Substitutions in a minibinder against Pcc1

Our target is Pcc1, a subunit of the KEOPS complex, from Halobacteria.

Here is the target sequence: MTHRTSLVFSYDTPRVAAAVYGAVRVEAGDIEGDRTDAAVERDGDTVRVTVEGADLTALRAGVNTWTTLVGVAESTYETGRRTATQHS

And here is the starting binder: QDKKKKDLTLTFDKDANRPLYEEAIAEVEPVLRKLANGEEITDEDKEKLERYEENGIRLSYNFFYLSQ

A model of the two together, with the target as the first chain:
């Protein structure tokens, strides 16, 4: 039996969303195939992560993991932009 | 009997207080069920919705059909 929840994250511009989307996909490569399954999509200025779990406990763990991953991706993007801006 | 299904969607604004998502589910999902059933919601139900929206978290049901 599978449980599913969608997480939708909004950003200021499609460019930020695209950057976060790319970073999330890199991080996801290390996790996919273990206990949770997730699909990551981007539409305009939003990133959608659809998380599935075998039960509610697994689903909640997956939601926590993917929410954290998105946060890491956002931080990585912000750090990269700050470094580039300081050079100019 | 389950031709029409619902998925829970959590929408987070850019400044959302994301760790609140579990509390948001617990408090808001019952309100969404009342609305889906055509029931009236109370002022307390409205306050629950507003609280999480103020924290950048919105919950909604996405309806879909299973072919079976």
């Amino acid at each position: 039996m599978t449980h599913r929840t969608s997480l939708v994250f909004s950003y200021d511009t499609p460019r930020v969303a695209a950057a976060v989307y790319g970073a999330v996909r890199v991080e996801a490569g290390d996790i996919e195939g273990d206990r949770t399954d997730a699909a990551v999509e981007r539409d305009g200025d939003t990133v959608r992560v659809t998380v599935e779990g075998a039960d509610l406990t697994a689903l909640r763990a997956g939601v926590n993991t993917w929410t954290t991953l998105v946060g890491v991706a956002e931080s990585t993007y912000e750090t990269g932009r700050r470094t580039a801006t300081q050079h100019s | 009997q389950d031709k029409k299904k619902k998925d829970l969607t959590l929408t987070f604004d850019k400044d959302a207080n994301r760790p609140l998502y579990e509390e948001a589910i617990a408090e808001v999902e019952p309100v969404l069920r009342k609305l889906a059933n055509g029931e009236e919601i109370t002022d307390e139900d409205k306050e629950k919705l507003e609280r999480y929206e103020e924290n950048g978290i919105r919950l909604s049901y996405n309806f879909f059909y299973l072919s079976q």

All the structures and outcomes here are computed predictions, and none has been tested by experiment.

We begin with Arg18→His, in the binder's first helix. The arginine rests against target Phe9 and forms a salt bridge with target Glu74. With this substitution, predicted binding ends up far worse. The variant has no reliable placement on the target, probably because histidine is too short, and too seldom charged, to replace that bridge.

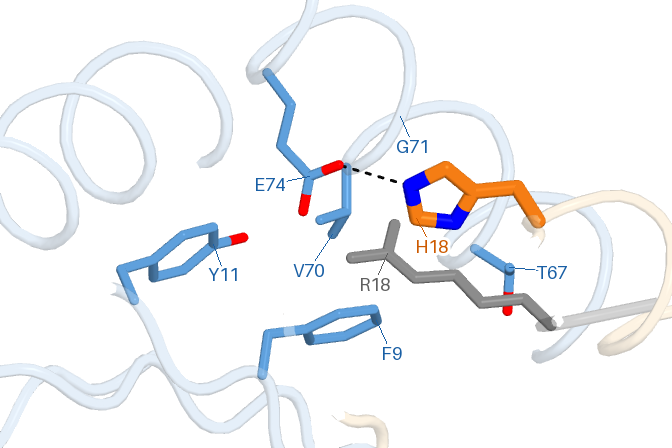
Arg18→His near target Phe9 and Glu74, with the old side chain gray, the new one orange and target residues blue. Each close-up shows one of several predicted models, with close polar atoms joined by dashes; a bond that most other predictions lack is treated as absent in the text.

The next step is Lys14→Arg/Glu22→Pro. The loop lysine pairs with target Asp12, while the glutamate, in the first helix, grazes target Arg60 and Asn64. Checked in silico, this looks like a downgrade. No convincing complex emerges. Arginine keeps the charge, so we might suspect proline of disrupting the helix, but the two effects aren't separated.

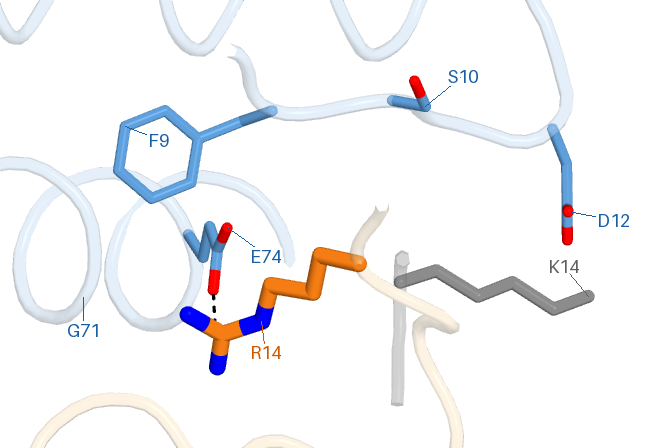
Lys14→Arg, with target Ser10 and Asp12.

Now take Lys6→Phe/Ala26→Lys, in the first strand and first helix. Neither old residue has a lasting target contact. In the modelling, this binder outperforms the parent sequence, our best design so far, and takes its place. Binder Phe6 and Leu8 gain backbone hydrogen bonds to target Arg4, and binder Ile25 and Glu29 meet target Val63 and Leu56, respectively. Phenylalanine may steady the strand pairing, though we can't exclude help from Lys26, which makes no stable contact here.

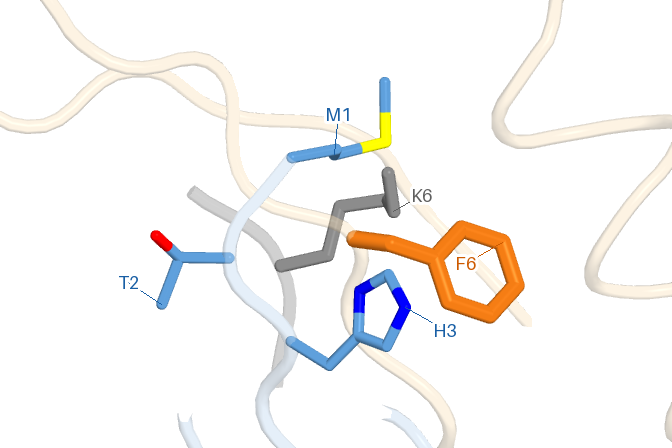
Lys6→Phe by target Met1, Thr2 and His3, with the old binder laid onto the new pose.

Along the same strand we have Leu8→Asn/Thr11→Val. The leucine's backbone bonds to target Arg4 and Ser6, and the threonine lies against target Val8. What this variant does to predicted binding is reduce it sharply. Its position on the target becomes uncertain. Valine usually suits a strand, so asparagine, polar and a poorer strand former, is the likelier cause.

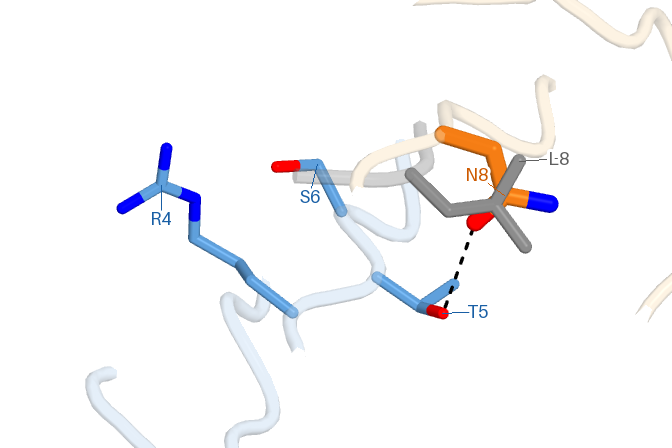
Leu8→Asn beside target Arg4, Thr5 and Ser6.

Consider Tyr21→His/Glu29→Met/Phe64→Ile. From the helix, the tyrosine touches target Val63 and Thr67 and hydrogen-bonds to Asn64, while the glutamate meets target Leu56 and pairs with Arg60. The phenylalanine, on the second strand, leans on target Arg4. The computed outcome for target engagement is a large loss. There is no dependable bound structure, perhaps because packing and charge pairing are disturbed together.

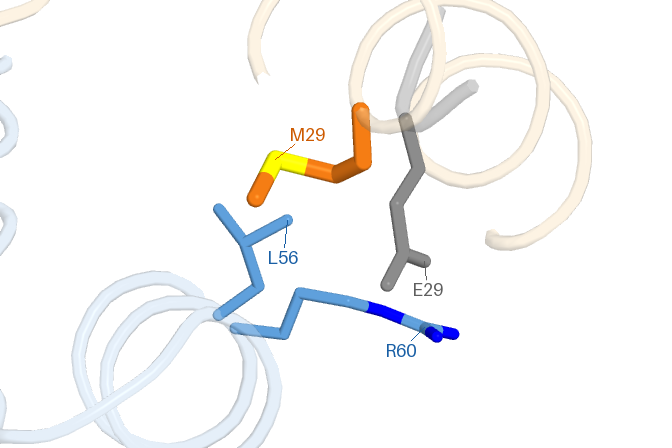
Glu29→Met near target Leu56 and Arg60, with the variant laid onto the earlier pose.

Next comes Arg18→Tyr/Ala36→Gln/Phe63→Val. The arginine holds target Phe9 and Glu74, the helical alanine brushes target Met1, and the second-strand phenylalanine has no regular partner on the target. In prediction, this looks like a much worse binder than the parent sequence. It cannot be placed with confidence. Losing the arginine's salt bridge could be enough, as the histidine variant suggests.

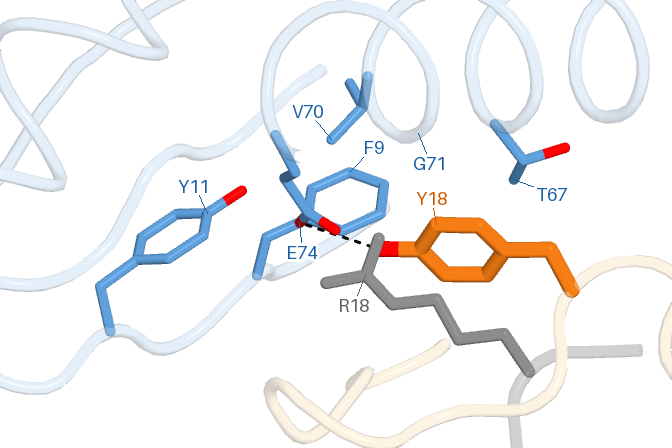
Arg18→Tyr, with target Phe9, Val70 and Glu74.

Leu66→Pro changes a loop residue that makes no sustained target contact. Here the binder ends up with about the same predicted binding, and we keep the parent sequence. Proline also stays clear of the target, although binder Phe6 picks up target His3. This loop apparently tolerates a stiffer backbone.

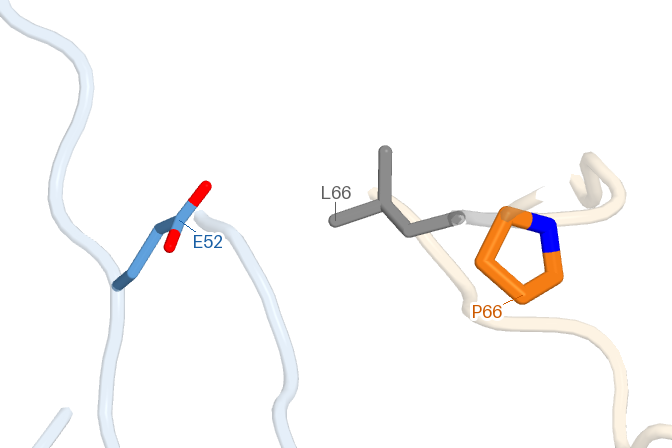
Leu66→Pro, shown with target Glu52.

In Leu8→Met/Ile25→Arg, the leucine pairs through its backbone with target Arg4 and Ser6, and the helical isoleucine sits against target Arg60 and Val63. Checked computationally, this looks like a major downgrade. We get no trustworthy complex. A plausible reason is that the new arginine brings positive charge to a nonpolar contact beside an already positive residue.

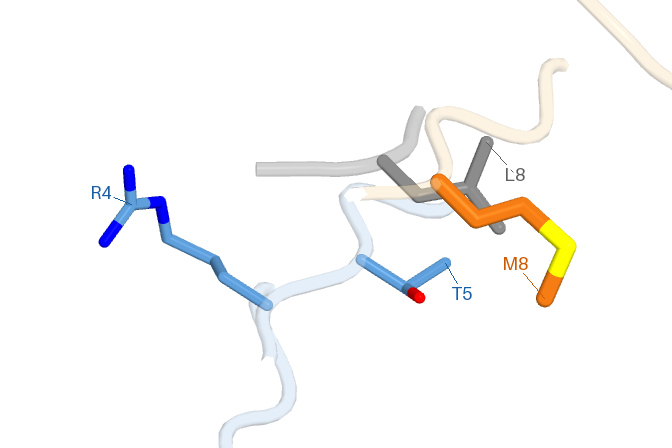
Leu8→Met beside target Arg4 and Thr5.

With Phe6→His, we change the strand residue whose backbone bonds to target Arg4. This binder is predicted to underperform the parent sequence. Histidine keeps that bond, but binder Ile25 loses target Val63, and binder Arg33 loses target Leu56. The smaller, more polar ring may alter how the helix settles against the target.

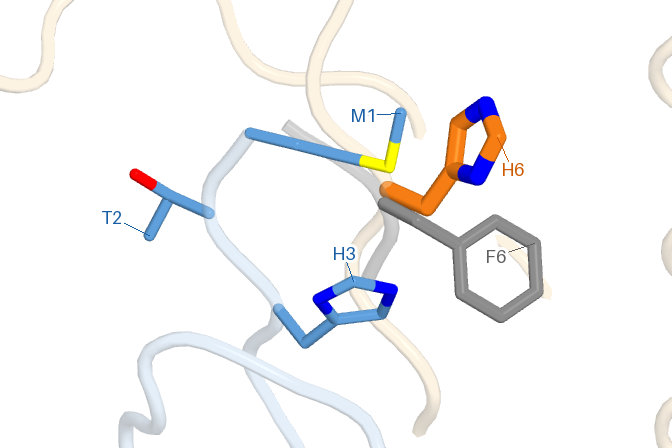
Phe6→His, with target Met1, Thr2 and His3.

Now consider Lys4→Leu/Tyr21→Ala/Leu66→Pro. The loop lysine skims target Met1, the tyrosine engages target Val63, Asn64 and Thr67, and the leucine has no steady partner. What this variant does to modelled binding is improve it, so it becomes the parent sequence.

Binder Leu4 and Pro66 make no lasting contact, and Ala21 only just reaches target Val63. Binder Phe6, Leu10 and Arg18 gain packing against target His3, Thr5 and Thr67, respectively, while binder Glu29 loses its salt bridge and Arg33 leaves target Leu56. These mixed changes don't clearly explain the gain.

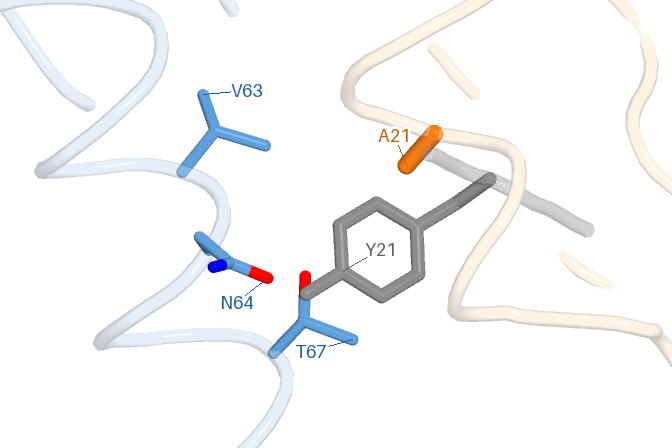
Tyr21→Ala facing target Val63, Asn64 and Thr67.

The following step is Phe6→Val/Glu22→Phe. The old phenylalanine touches target His3, and the glutamate now forms a salt bridge with target Arg60. The predicted outcome for engagement is essentially no change, and the parent sequence stays. Valine meets target Met1, and the new ring lies against target Arg60. Binder Leu10 and Ile25 lose some packing, but binder Lys26 no longer crowds the like charge of target Arg60, so the effects may cancel.

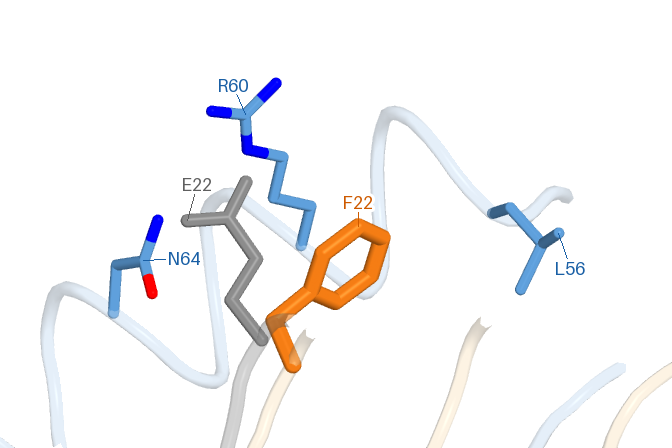
Glu22→Phe, with target Leu56, Arg60 and Asn64.

Farther along the helix, Arg33→Ile replaces a residue in glancing contact with target Met1 and His3. The variant looks like a better binder in the modelling, and we carry it forward. Isoleucine itself only brushes target His3. However, binder Lys5 now packs against that histidine, and binder Phe6 gains a backbone hydrogen bond to it and reaches target Leu56. A compact nonpolar neighbor may help the strand seat itself.

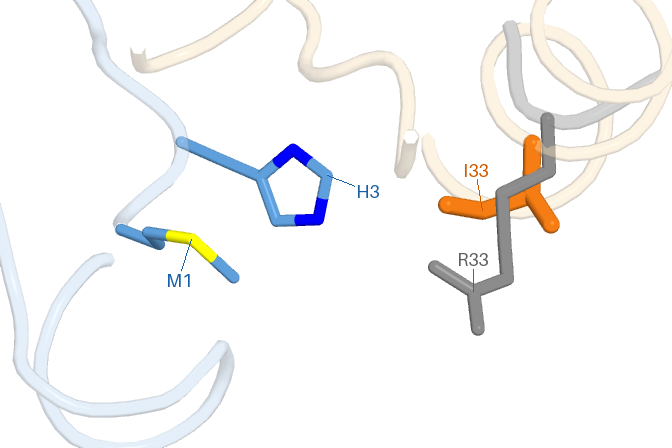
Arg33→Ile near target Met1 and His3.

Back on the first strand, we have Phe6→Tyr/Leu8→Met/Phe12→Leu. All three old residues make backbone bonds to the target. Binder Phe6 also nestles against target His3, Leu56 and Leu59, and binder Phe12 against target Leu7 and Phe9. Checked in silico, this looks like a severe downgrade. Tyrosine makes only faint contacts, methionine loses the bond to target Arg4, and leucine keeps target Phe9 but loses Leu7. The strand's beginning seems to loosen, despite added contacts with target Ser10 and Asp12 farther along.

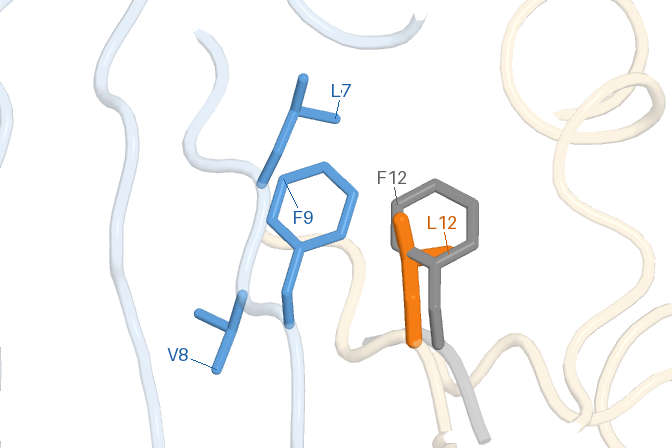
Phe12→Leu beside target Leu7, Val8 and Phe9.

Glu29→Phe changes the helical residue that touches target Leu56 and again pairs with target Arg60. This binder is expected to underperform the parent sequence by a wide margin. The ring reaches target Leu59 and Arg60, but the salt bridge is gone, and binder Ile25 and Phe64 lose packing. New contacts along the first strand and its loop apparently can't compensate.

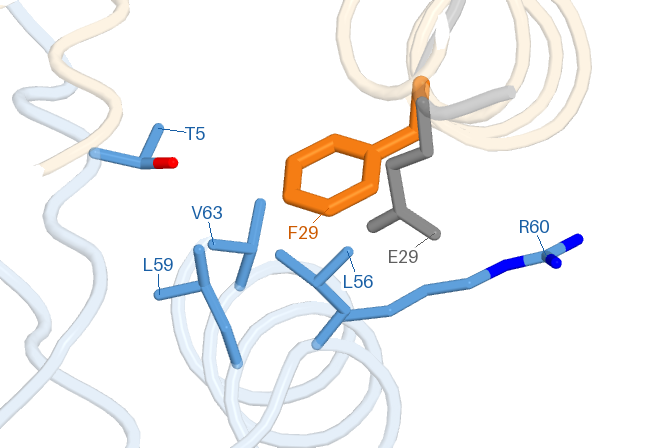
Glu29→Phe among target Leu56, Leu59 and Arg60, with the old binder laid onto the new pose.

Take Leu4→Ala/Leu10→Lys/Ile25→Asn. Binder Leu4 grazes target His3, binder Leu10 bonds to the backbone of target Ser6 and Val8 and touches Leu7, and binder Ile25 meets target Arg60 and Val63. The computed outcome for engagement is a heavy loss. No reliable binding arrangement appears, plausibly because both strand and helix now put polar groups at nonpolar contacts.

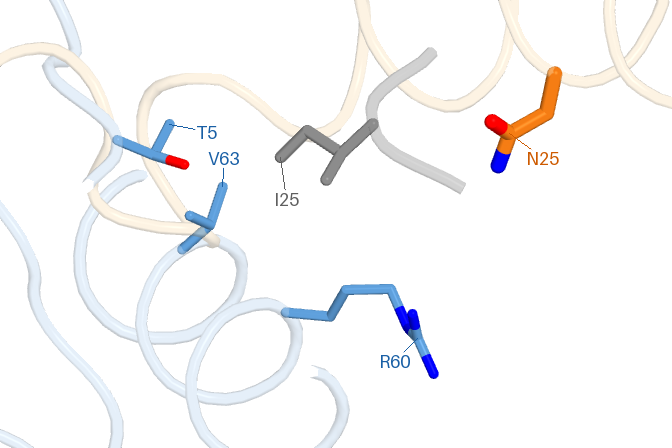
Ile25→Asn near target Thr5, Arg60 and Val63, with the variant laid onto the earlier pose.

Glu22→Asp shortens a side chain that, in this parent sequence, lightly touches target Arg60 and Asn64. Predicted binding ends up worse. Aspartate makes a salt bridge with target Arg60 and contacts Asn64, but binder Glu29 loses that arginine, binder Lys26 comes close to its like charge, and binder Phe6 loses target Leu59. The new bridge may displace a more useful one.

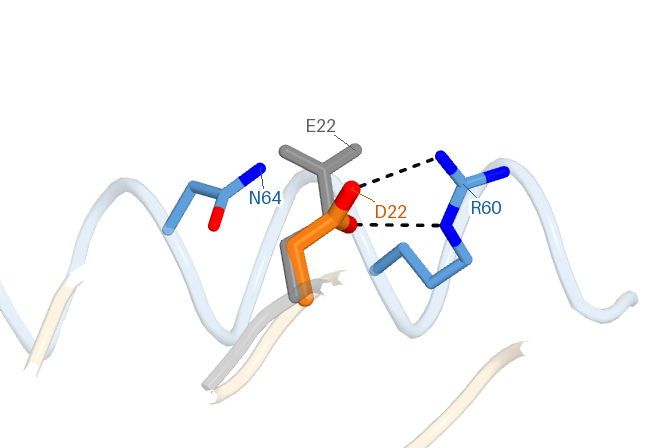
Glu22→Asp facing target Arg60 and Asn64.

Next is Phe6→Tyr/Ile33→Glu. The phenylalanine contacts target His3, Arg4, Leu56 and Leu59, and the isoleucine skims target His3. Checked computationally, this looks like a downgrade. Tyrosine hardly reaches the target, glutamate finds no steady partner, and binder Lys5 and Asp7 lose packing. Added polarity may unsettle this corner, though we can't divide the blame.

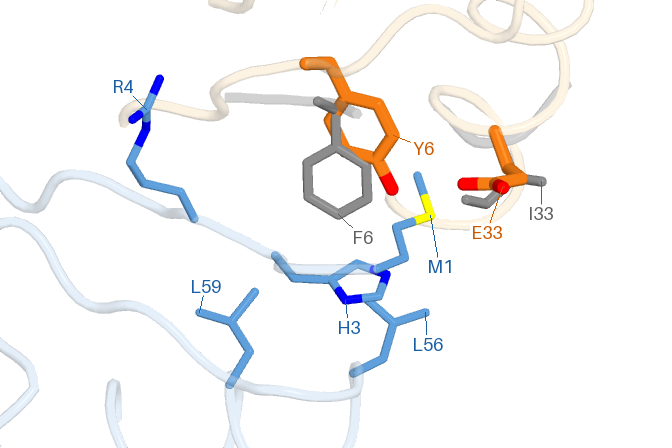
Phe6→Tyr/Ile33→Glu, with target His3, Arg4, Leu56 and Leu59.

Ala21→Tyr changes a helical alanine that now has no consistent target contact. This binder is predicted to outperform the parent sequence, and replaces it. Tyrosine again covers target Val63, Asn64 and Thr67 and hydrogen-bonds to the asparagine, which probably outweighs binder Ile25 parting from target Arg60. So the earlier step that introduced alanine may have gained in spite of it.

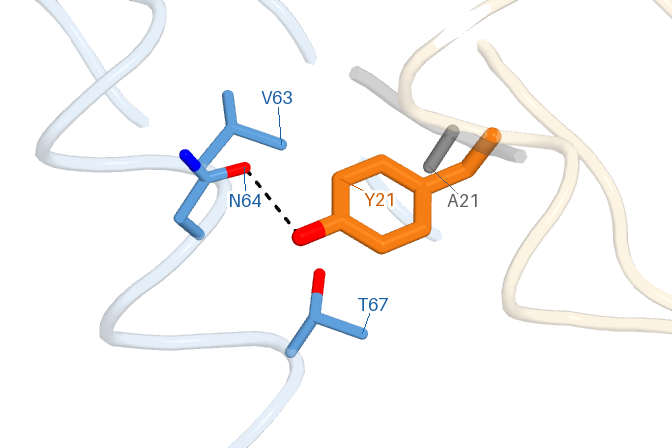
Ala21→Tyr facing target Val63, Asn64 and Thr67.

Now take Leu4→Phe/Thr11→Asp. The leucine brushes target His3, and the threonine rests on target Val8. In prediction, this looks like a far worse binder than the parent sequence. No credible complex is found. Aspartate is a poor strand former and a poor partner for valine, which may explain it, though the substitutions aren't tested apart.

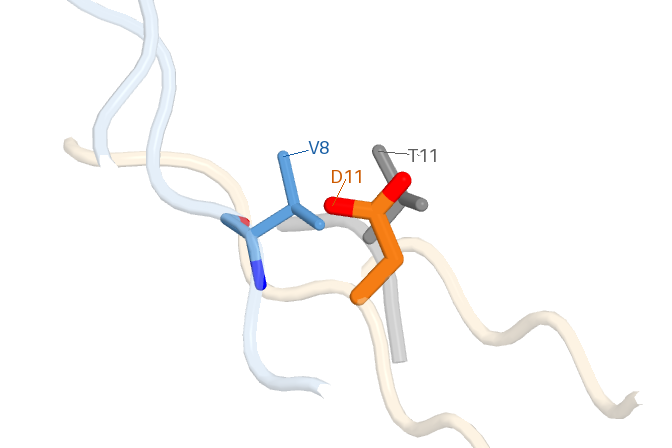
Thr11→Asp beside target Val8.

The best design overall comes from the Ala21→Tyr step. It differs from the start by Lys4→Leu/Lys6→Phe/Ala26→Lys/Arg33→Ile/Leu66→Pro, has a confidently modelled interface, and is predicted to bind far better.

Here is its sequence: QDKLKFDLTLTFDKDANRPLYEEAIKEVEPVLIKLANGEEITDEDKEKLERYEENGIRLSYNFFYPSQ

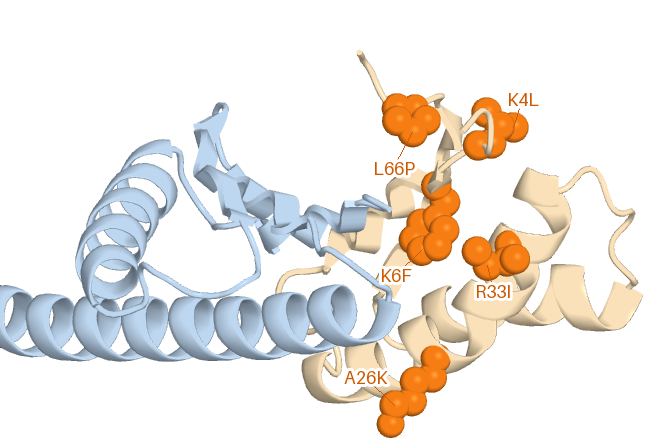
The whole final complex, with the target pale blue, the binder pale orange and side chains that differ from the start as orange spheres.

So what does this target want? The predictions favor a binder strand that pairs through positions 6, 8, 10 and 12 with the backbone of target Arg4, Ser6 and Val8. They favor keeping the binder's nonpolar Leu8, Leu10 and Phe12, along with Thr11, although that evidence comes from combined substitutions. At position 6 they favor phenylalanine, against target His3, Leu56 and Leu59. Valine is tolerated there in one combination, while variants with more polar rings fare worse.

On the binder's helix, the predictions favor Arg18 opposite target Glu74, Glu29 opposite target Arg60, Tyr21 and nonpolar Ile25 over target Val63, and isoleucine rather than arginine at position 33. In the loop, binder Lys14 supplies a positive partner for target Asp12. They weigh against trading the salt bridges of Arg18 or Glu29 for rings, shortening the acid at position 22, and putting charged residues or poor strand formers at the nonpolar contacts.